# A minibinder against a bacterial transcriptional repressor

The target was a bacterial transcriptional repressor, or possibly one domain of it.

Target sequence: MQKINVEESMDSFYQKCADHNLKVTPQRVFIYQELLKATDHPSIDDVFNRVRNQLPNISFDTVYRTALSLADLGIIDIIESGGPKRFDANISLHHHFHCLKCQKIIDFDCEYYDQITVPKELQSRFKIFNQRVVLEGLCADCDKS

Starting minibinder, 63 residues: RSVRIYIYIRIEPKDDDDDAELVLRDAKASLERRLRARIARLRAARGDGDFPGPEVKVRIIRR

The starting design laid its first strand alongside the target's strand from Lys127 to Glu136, pairing through backbone hydrogen bonds. The binder's helix covered the adjoining target surface from Tyr112 to Phe126, and its chain ends reached the target's Asp143 and Asp72. All structures and outcomes described here are model predictions, and none has been tested by experiment.

Each variant was made from the best design so far, the incumbent, and compared with it. Mutations always refer to the binder.

## The paired strand and its flanking loops

The first variant carried I7L. The binder's Ile7, in the paired strand, rested against the target's Ile116 and Gln131. The resulting design was predicted to bind far more tightly than the start and became the incumbent. Leu7 only grazed the target's Ile116, Gln131, Arg132 and Val133, so the contacts do not explain the gain. Moving the side chain's branch away from the backbone may have eased the fit between strand, helix and target.

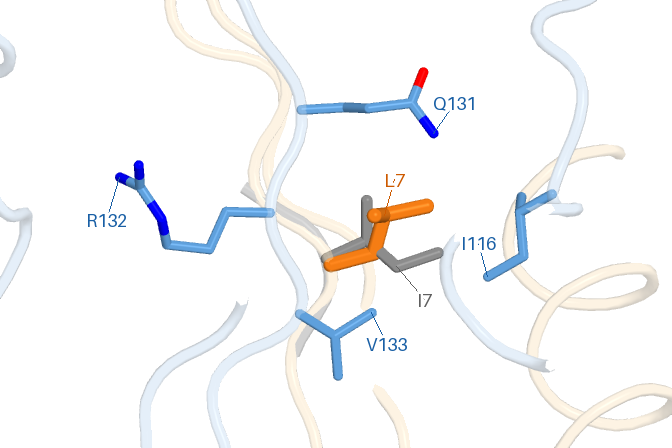
I7L beside the target's Ile116, Gln131, Arg132 and Val133, with the old side chain gray, the new one orange and target residues blue. Here and below, any dashes link polar atoms that lie close in one sampled model; the text counts only contacts that most of the models share.

R1Q+D17M replaced two loop residues that formed salt bridges, Arg1 with the target's Asp143 and Asp17 with its Arg125. The predicted outcome was a gain of affinity, and both mutations were carried forward. Gln1 scarcely reached Asp143, while Met17 lay against the target's Arg125 and Phe126. The binder's Val23 also shifted onto Phe126. Covering this aromatic ring may have outweighed two exposed salt bridges, although neither mutation was tried alone.

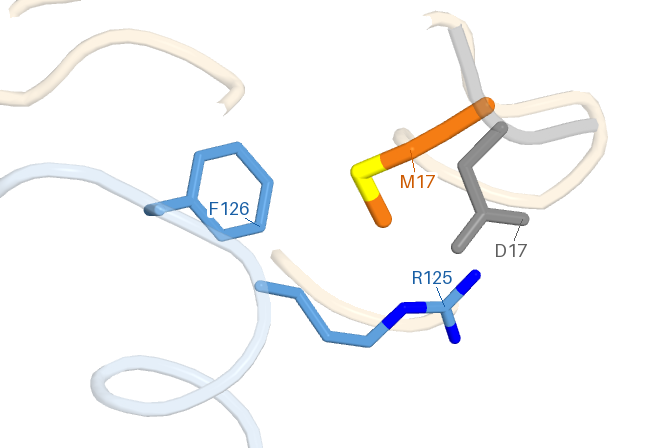
D17M with the target's Arg125 and Phe126.

## The helix face and the loop before it

L31M altered the helix where Leu31 sat on the target's Pro119. Its effect was to lower predicted affinity, and the incumbent stayed. Met31 touched the target's Val118 as well as Pro119, but the binder's Arg38 lost its hydrogen bond to the target's Gln115. Leucine's shape probably suited the site better than a longer, more flexible chain.

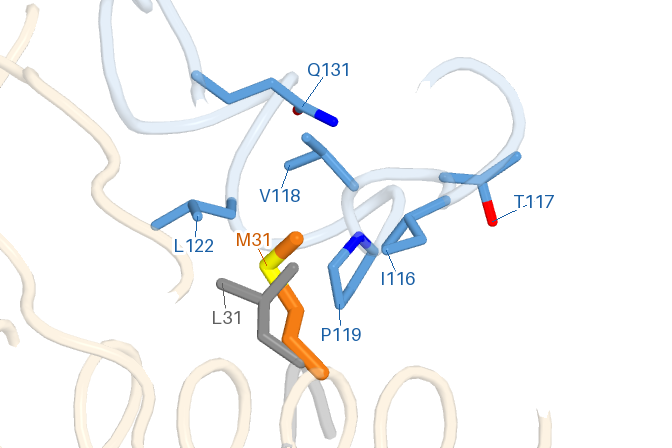
L31M among the target's Ile116, Thr117, Val118, Pro119, Leu122 and Gln131.

V23I+L42A changed both ends of the helix, where Val23 met the target's Phe126 and Leu42 its Tyr112. This design was modelled as a far looser binder than the incumbent. Ile23 added contact with the target's Arg125, whereas Ala42 had no lasting contact at all. A methyl group was presumably too short to cover the tyrosine, though the pair alone could not assign blame.

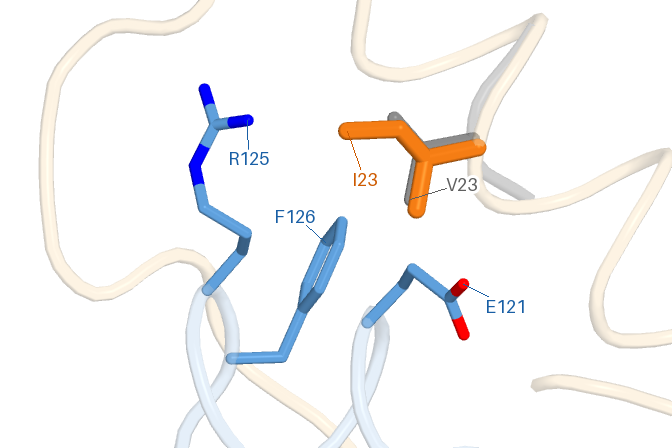
V23I near the target's Glu121, Arg125 and Phe126.

Next came K14Q+L31Q+L35F. The loop residue Lys14 lay along the target's Ser124 to Phe126 and hydrogen-bonded to the backbone of Gln123, Ser124 and Arg125. In the helix, Leu31 touched the target's Pro119, and Leu35 its Tyr113 and Ile116. The predicted result was a loss of affinity. Gln14 kept only the Phe126 contact, Gln31 found hydrogen bonds to the target's Thr117 backbone and Gln131, and Phe35 exchanged Tyr113 for Val133. The new bonds may not have repaid the loss of lysine's hold on the end of a target helix, where backbone carbonyls welcome a positive charge.

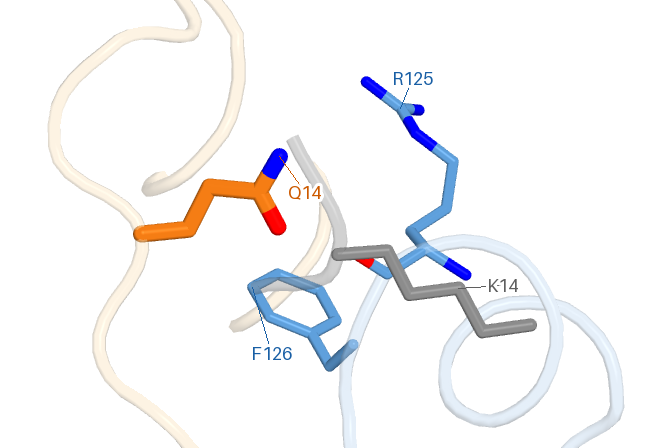
K14Q beside the target's Arg125 and Phe126, with the old binder laid onto the new pose.

## Side chains along the paired strand

Q1E+L7I+I9V involved Gln1, at the edge of the target's Asp143, Leu7, lightly touching its Ile116 and Gln131 to Val133, and Ile9, against its Gln131. Together these mutations lowered predicted affinity sharply. Glu1 placed a negative charge near Asp143, Ile7 resumed its original contacts, and Val9 still met Gln131. Undoing I7L was a likely cause, given the first variant, and charge repulsion may have added to it.

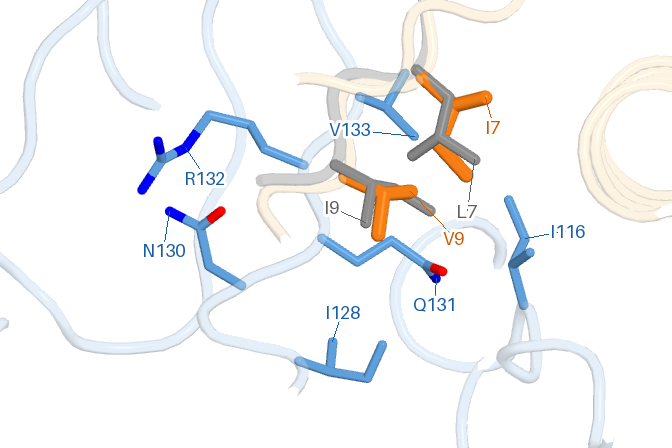
L7I+I9V with the target's Ile116, Ile128, Asn130, Gln131, Arg132 and Val133.

In I5M+R10D+V23A, the strand residues replaced were Ile5, on the target's Leu135, and Arg10, which lay on its Phe129 and formed a salt bridge with its Glu80. The helix residue Val23 touched the target's Phe126. The variant was expected to bind far more loosely than the incumbent. Met5 reached further, to the target's Tyr113 and Val133, and Ala23 still touched Phe126. Asp10 preserved the backbone pairing but lost the salt bridge. Reversing the charge near Glu80 plausibly hurt, although the other mutations may have contributed.

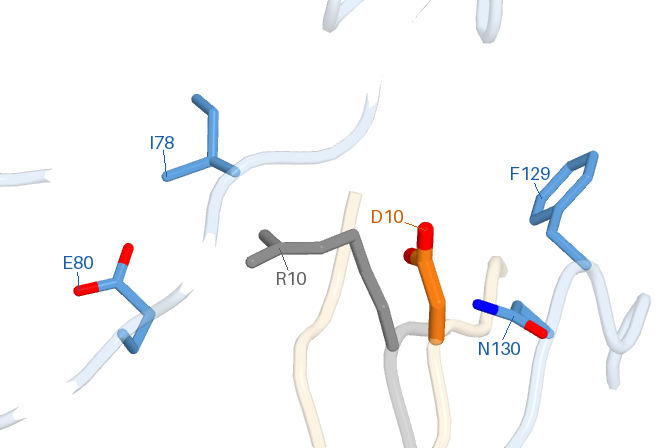
R10D with the target's Ile78, Glu80, Phe129 and Asn130.

## The far end of the helix and the neighboring strand

L31V+R38K shortened two helix residues. Leu31 contacted the target's Pro119, while Arg38 lay across its Tyr112, Gln115 and Ile116 and hydrogen-bonded to Gln115. The predicted outcome was a large loss of affinity. Val31 still touched Pro119, and Lys38 gave up Gln115 while making a backbone hydrogen bond with Tyr112. The binder's Ile9 and Leu35 lost contact with the target's Gln131 and Tyr113, respectively. The helix may have seated less well, particularly since valine is both smaller than leucine and less suited to helices.

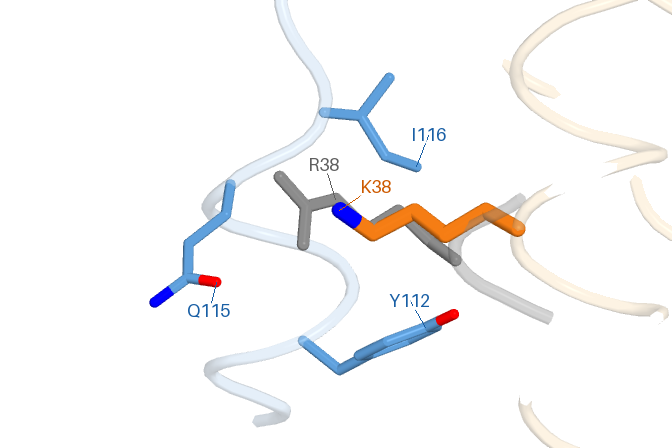
R38K beside the target's Tyr112, Gln115 and Ile116.

E12R+R38I+R63Q again replaced Arg38, along with two residues that lay on the target's Phe129. Glu12 also paired with the backbone of the target's Lys127, and the terminal Arg63 formed a salt bridge with its Asp72. The combination raised predicted affinity and became the incumbent.

Arg12 took over the Asp72 salt bridge, despite approaching the positive Lys127, and Gln63 remained on Phe129. Ile38 nestled against the target's Tyr112, Tyr113 and Ile116, while the binder's Arg41 now supplied a hydrogen bond to Gln115. The design thus appeared to gain nonpolar packing while handing two polar interactions to other residues, though no single mutation could be credited.

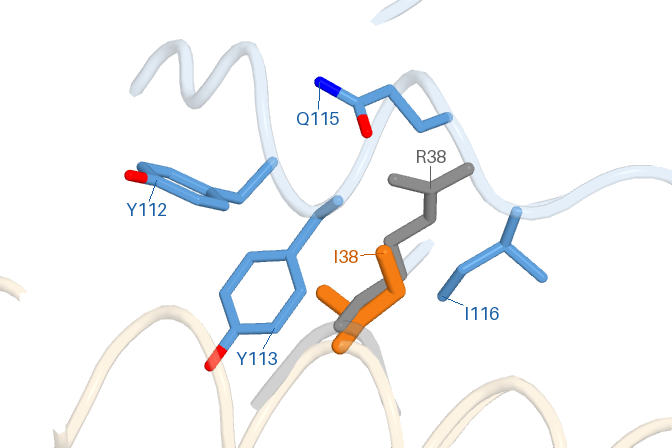
R38I with the target's Tyr112, Tyr113, Gln115 and Ile116.

L42P concerned the helix residue that now lay on both Tyr112 and Tyr113 of the target. The modelled binder was far looser than the incumbent. Pro42 made no persistent contact, and the binder's Arg41 let go of the target's Tyr112 and Gln115. Proline lacks a backbone NH and probably distorted the helix. Like alanine earlier, it also left the tyrosines without leucine's cover.

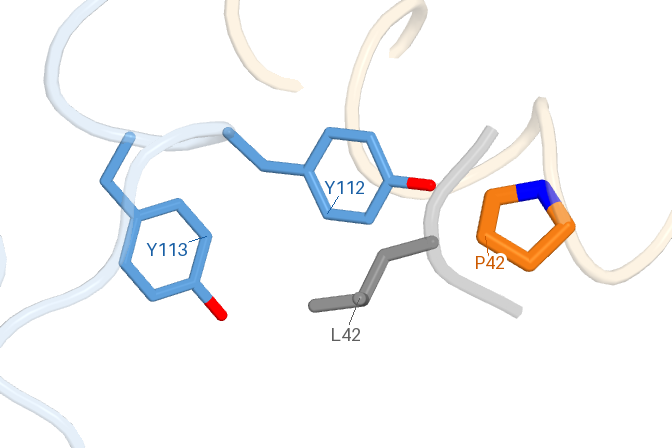
L42P beside the target's Tyr112 and Tyr113.

L7E returned to the strand leucine, which brushed the target's Ile116, Arg132 and Val133. The predicted outcome was a loss of affinity. Glu7 pressed against the target's Ile116 and Gln131 and hydrogen-bonded to the latter. Partly burying a charge may have cost more than that bond returned. Both isoleucine and glutamate made firmer contacts here than leucine, yet both fared worse.

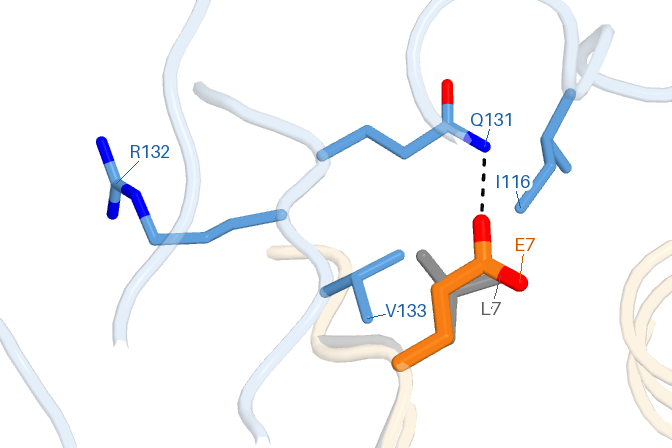
L7E among the target's Ile116, Gln131, Arg132 and Val133.

## Around the target's Pro119, Phe126 and Phe129

V23I was then tried alone, at a valine touching the target's Glu121 and Phe126. It left predicted affinity about unchanged, and the incumbent was retained. Ile23 kept both contacts and added the target's Arg125, suggesting spare room but little to gain from filling it. This pointed to L42A as the likelier cause of the loss with V23I+L42A, although the background had since changed.

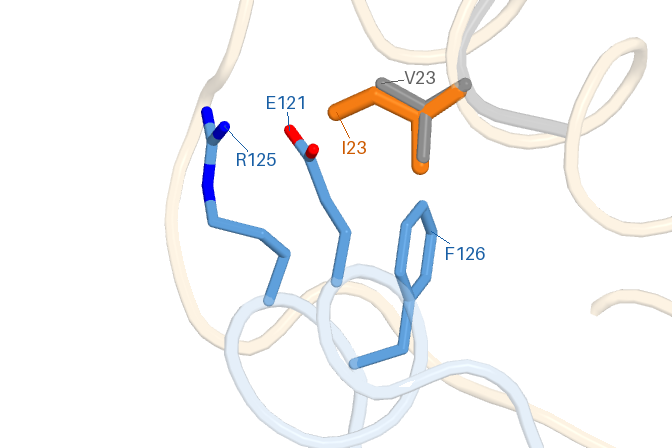
V23I with the target's Glu121, Arg125 and Phe126.

D26R+R34Q changed two helix residues. Asp26 had no regular target contact, whereas Arg34 rested on the target's Pro119 and hydrogen-bonded to both the backbone and side chain of its Thr117. The variant was predicted to bind about as tightly as the incumbent and was not kept. Arg26 formed a salt bridge with the target's Glu121. Gln34 retained the backbone bond to Thr117 but lost the other bond and the Pro119 contact. Either the effects offset each other or both were small.

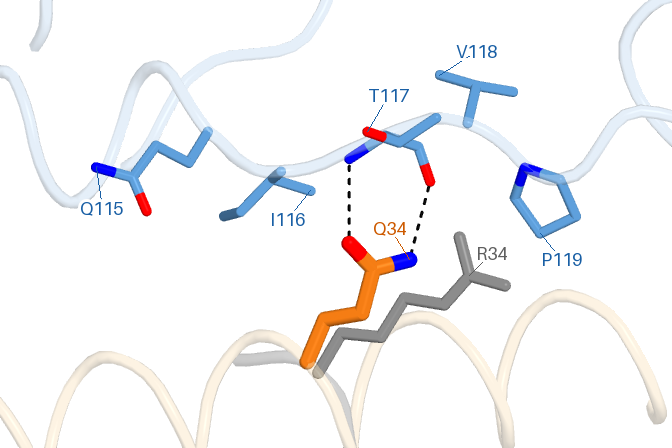
R34Q near the target's Gln115, Ile116, Thr117, Val118 and Pro119.

R12W replaced the strand arginine that bridged to the target's Asp72, paired with its Lys127 and lay on its Phe129. The predicted result was a loss of affinity. Trp12 kept the backbone pairing and the Phe129 contact and removed the like charge near Lys127, but it had no salt bridge. The link to Asp72 therefore seemed worth more than an aromatic partner for Phe129.

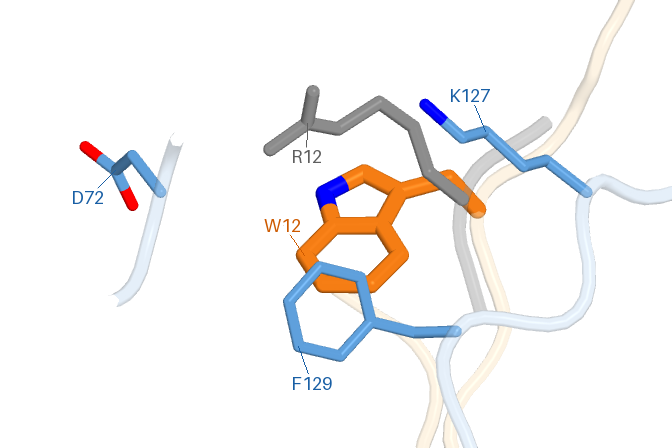
R12W with the target's Asp72, Lys127 and Phe129.

L24I altered a helix residue resting on the target's Phe126. Predicted affinity stayed about the same, and the incumbent remained. Ile24 made the same contact, so this side of the ring apparently accepted either branching pattern.

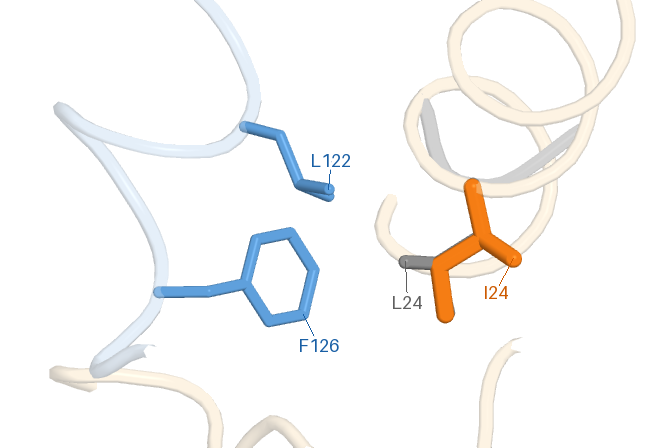
L24I beside the target's Leu122 and Phe126.

Q1M+L31D replaced Gln1, only just touching the target's Asp143, and Leu31, on its Pro119. The design was expected to bind far more loosely than the incumbent. No reliable bound arrangement emerged, so new contacts could not be assigned. Aspartate was the likelier culprit, since it would bring a charge onto a nonpolar patch, but it was not tried alone.

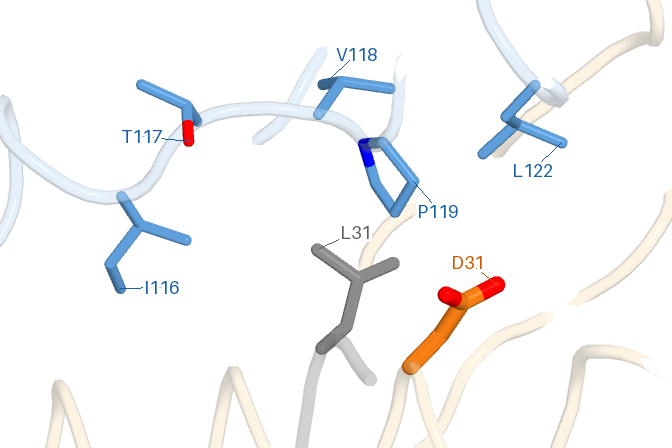
L31D near the target's Ile116, Thr117, Val118, Pro119 and Leu122, with the variant laid onto the earlier design's pose.

P13A+K57R changed Pro13, which ended the paired strand against the target's Phe126, and Lys57, in the binder's second strand with no stable target contact. The predicted outcome was essentially no change in affinity, and the incumbent stood. Ala13 still touched Phe126 and Arg57 remained unengaged, suggesting that proline's ring was dispensable.

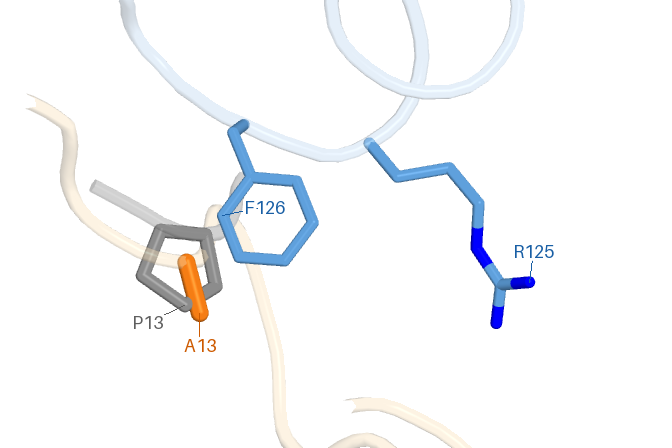
P13A beside the target's Arg125 and Phe126.

## What the target wants from a binder

The best design was the ninth variant, which differed from the start by R1Q+I7L+E12R+D17M+R38I+R63Q. It had a confidently modelled interface and was predicted to bind far more tightly than the starting design.

Final sequence: QSVRIYLYIRIRPKDDMDDAELVLRDAKASLERRLRAIIARLRAARGDGDFPGPEVKVRIIRQ

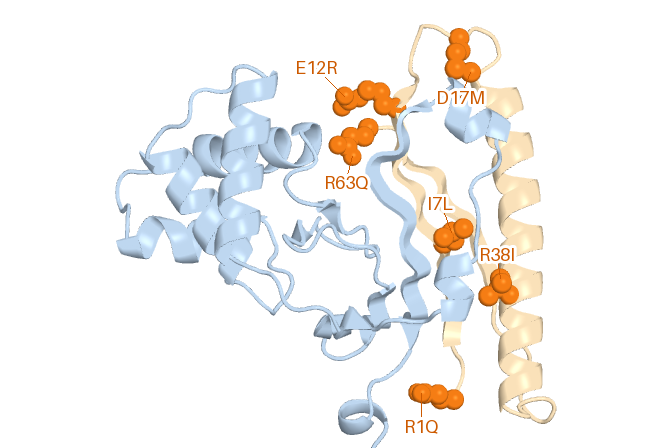
The final complex, with the target pale blue, the binder pale orange and side chains that differ from the start as orange spheres.

The predictions favored a binder strand paired with the target from Lys127 to Glu136. On that strand they preferred leucine at position 7 to isoleucine or glutamate, and arginines at 10 and 12 facing the target's Glu80 and Asp72. The case for Arg10 came from a combined variant, as did that for Lys14 against the target backbone just beyond.

Alongside the strand, they favored nonpolar cover: the binder's Leu31 on the target's Pro119, and Leu35, Ile38 and Leu42 over its Tyr112, Tyr113 and Ile116. The binder's Met17, Val23 and Leu24 gathered around the target's Phe126, where conservative swaps at 13, 23 and 24 were tolerated.

The changes to avoid, on these predictions, were replacing Leu31, putting alanine or proline at 42, removing the positive charge at 12 and, less certainly, placing acidic side chains near the target's Glu80 or Asp143. Extra contacts alone were a poor guide, since several variants gained them with no rise in predicted affinity.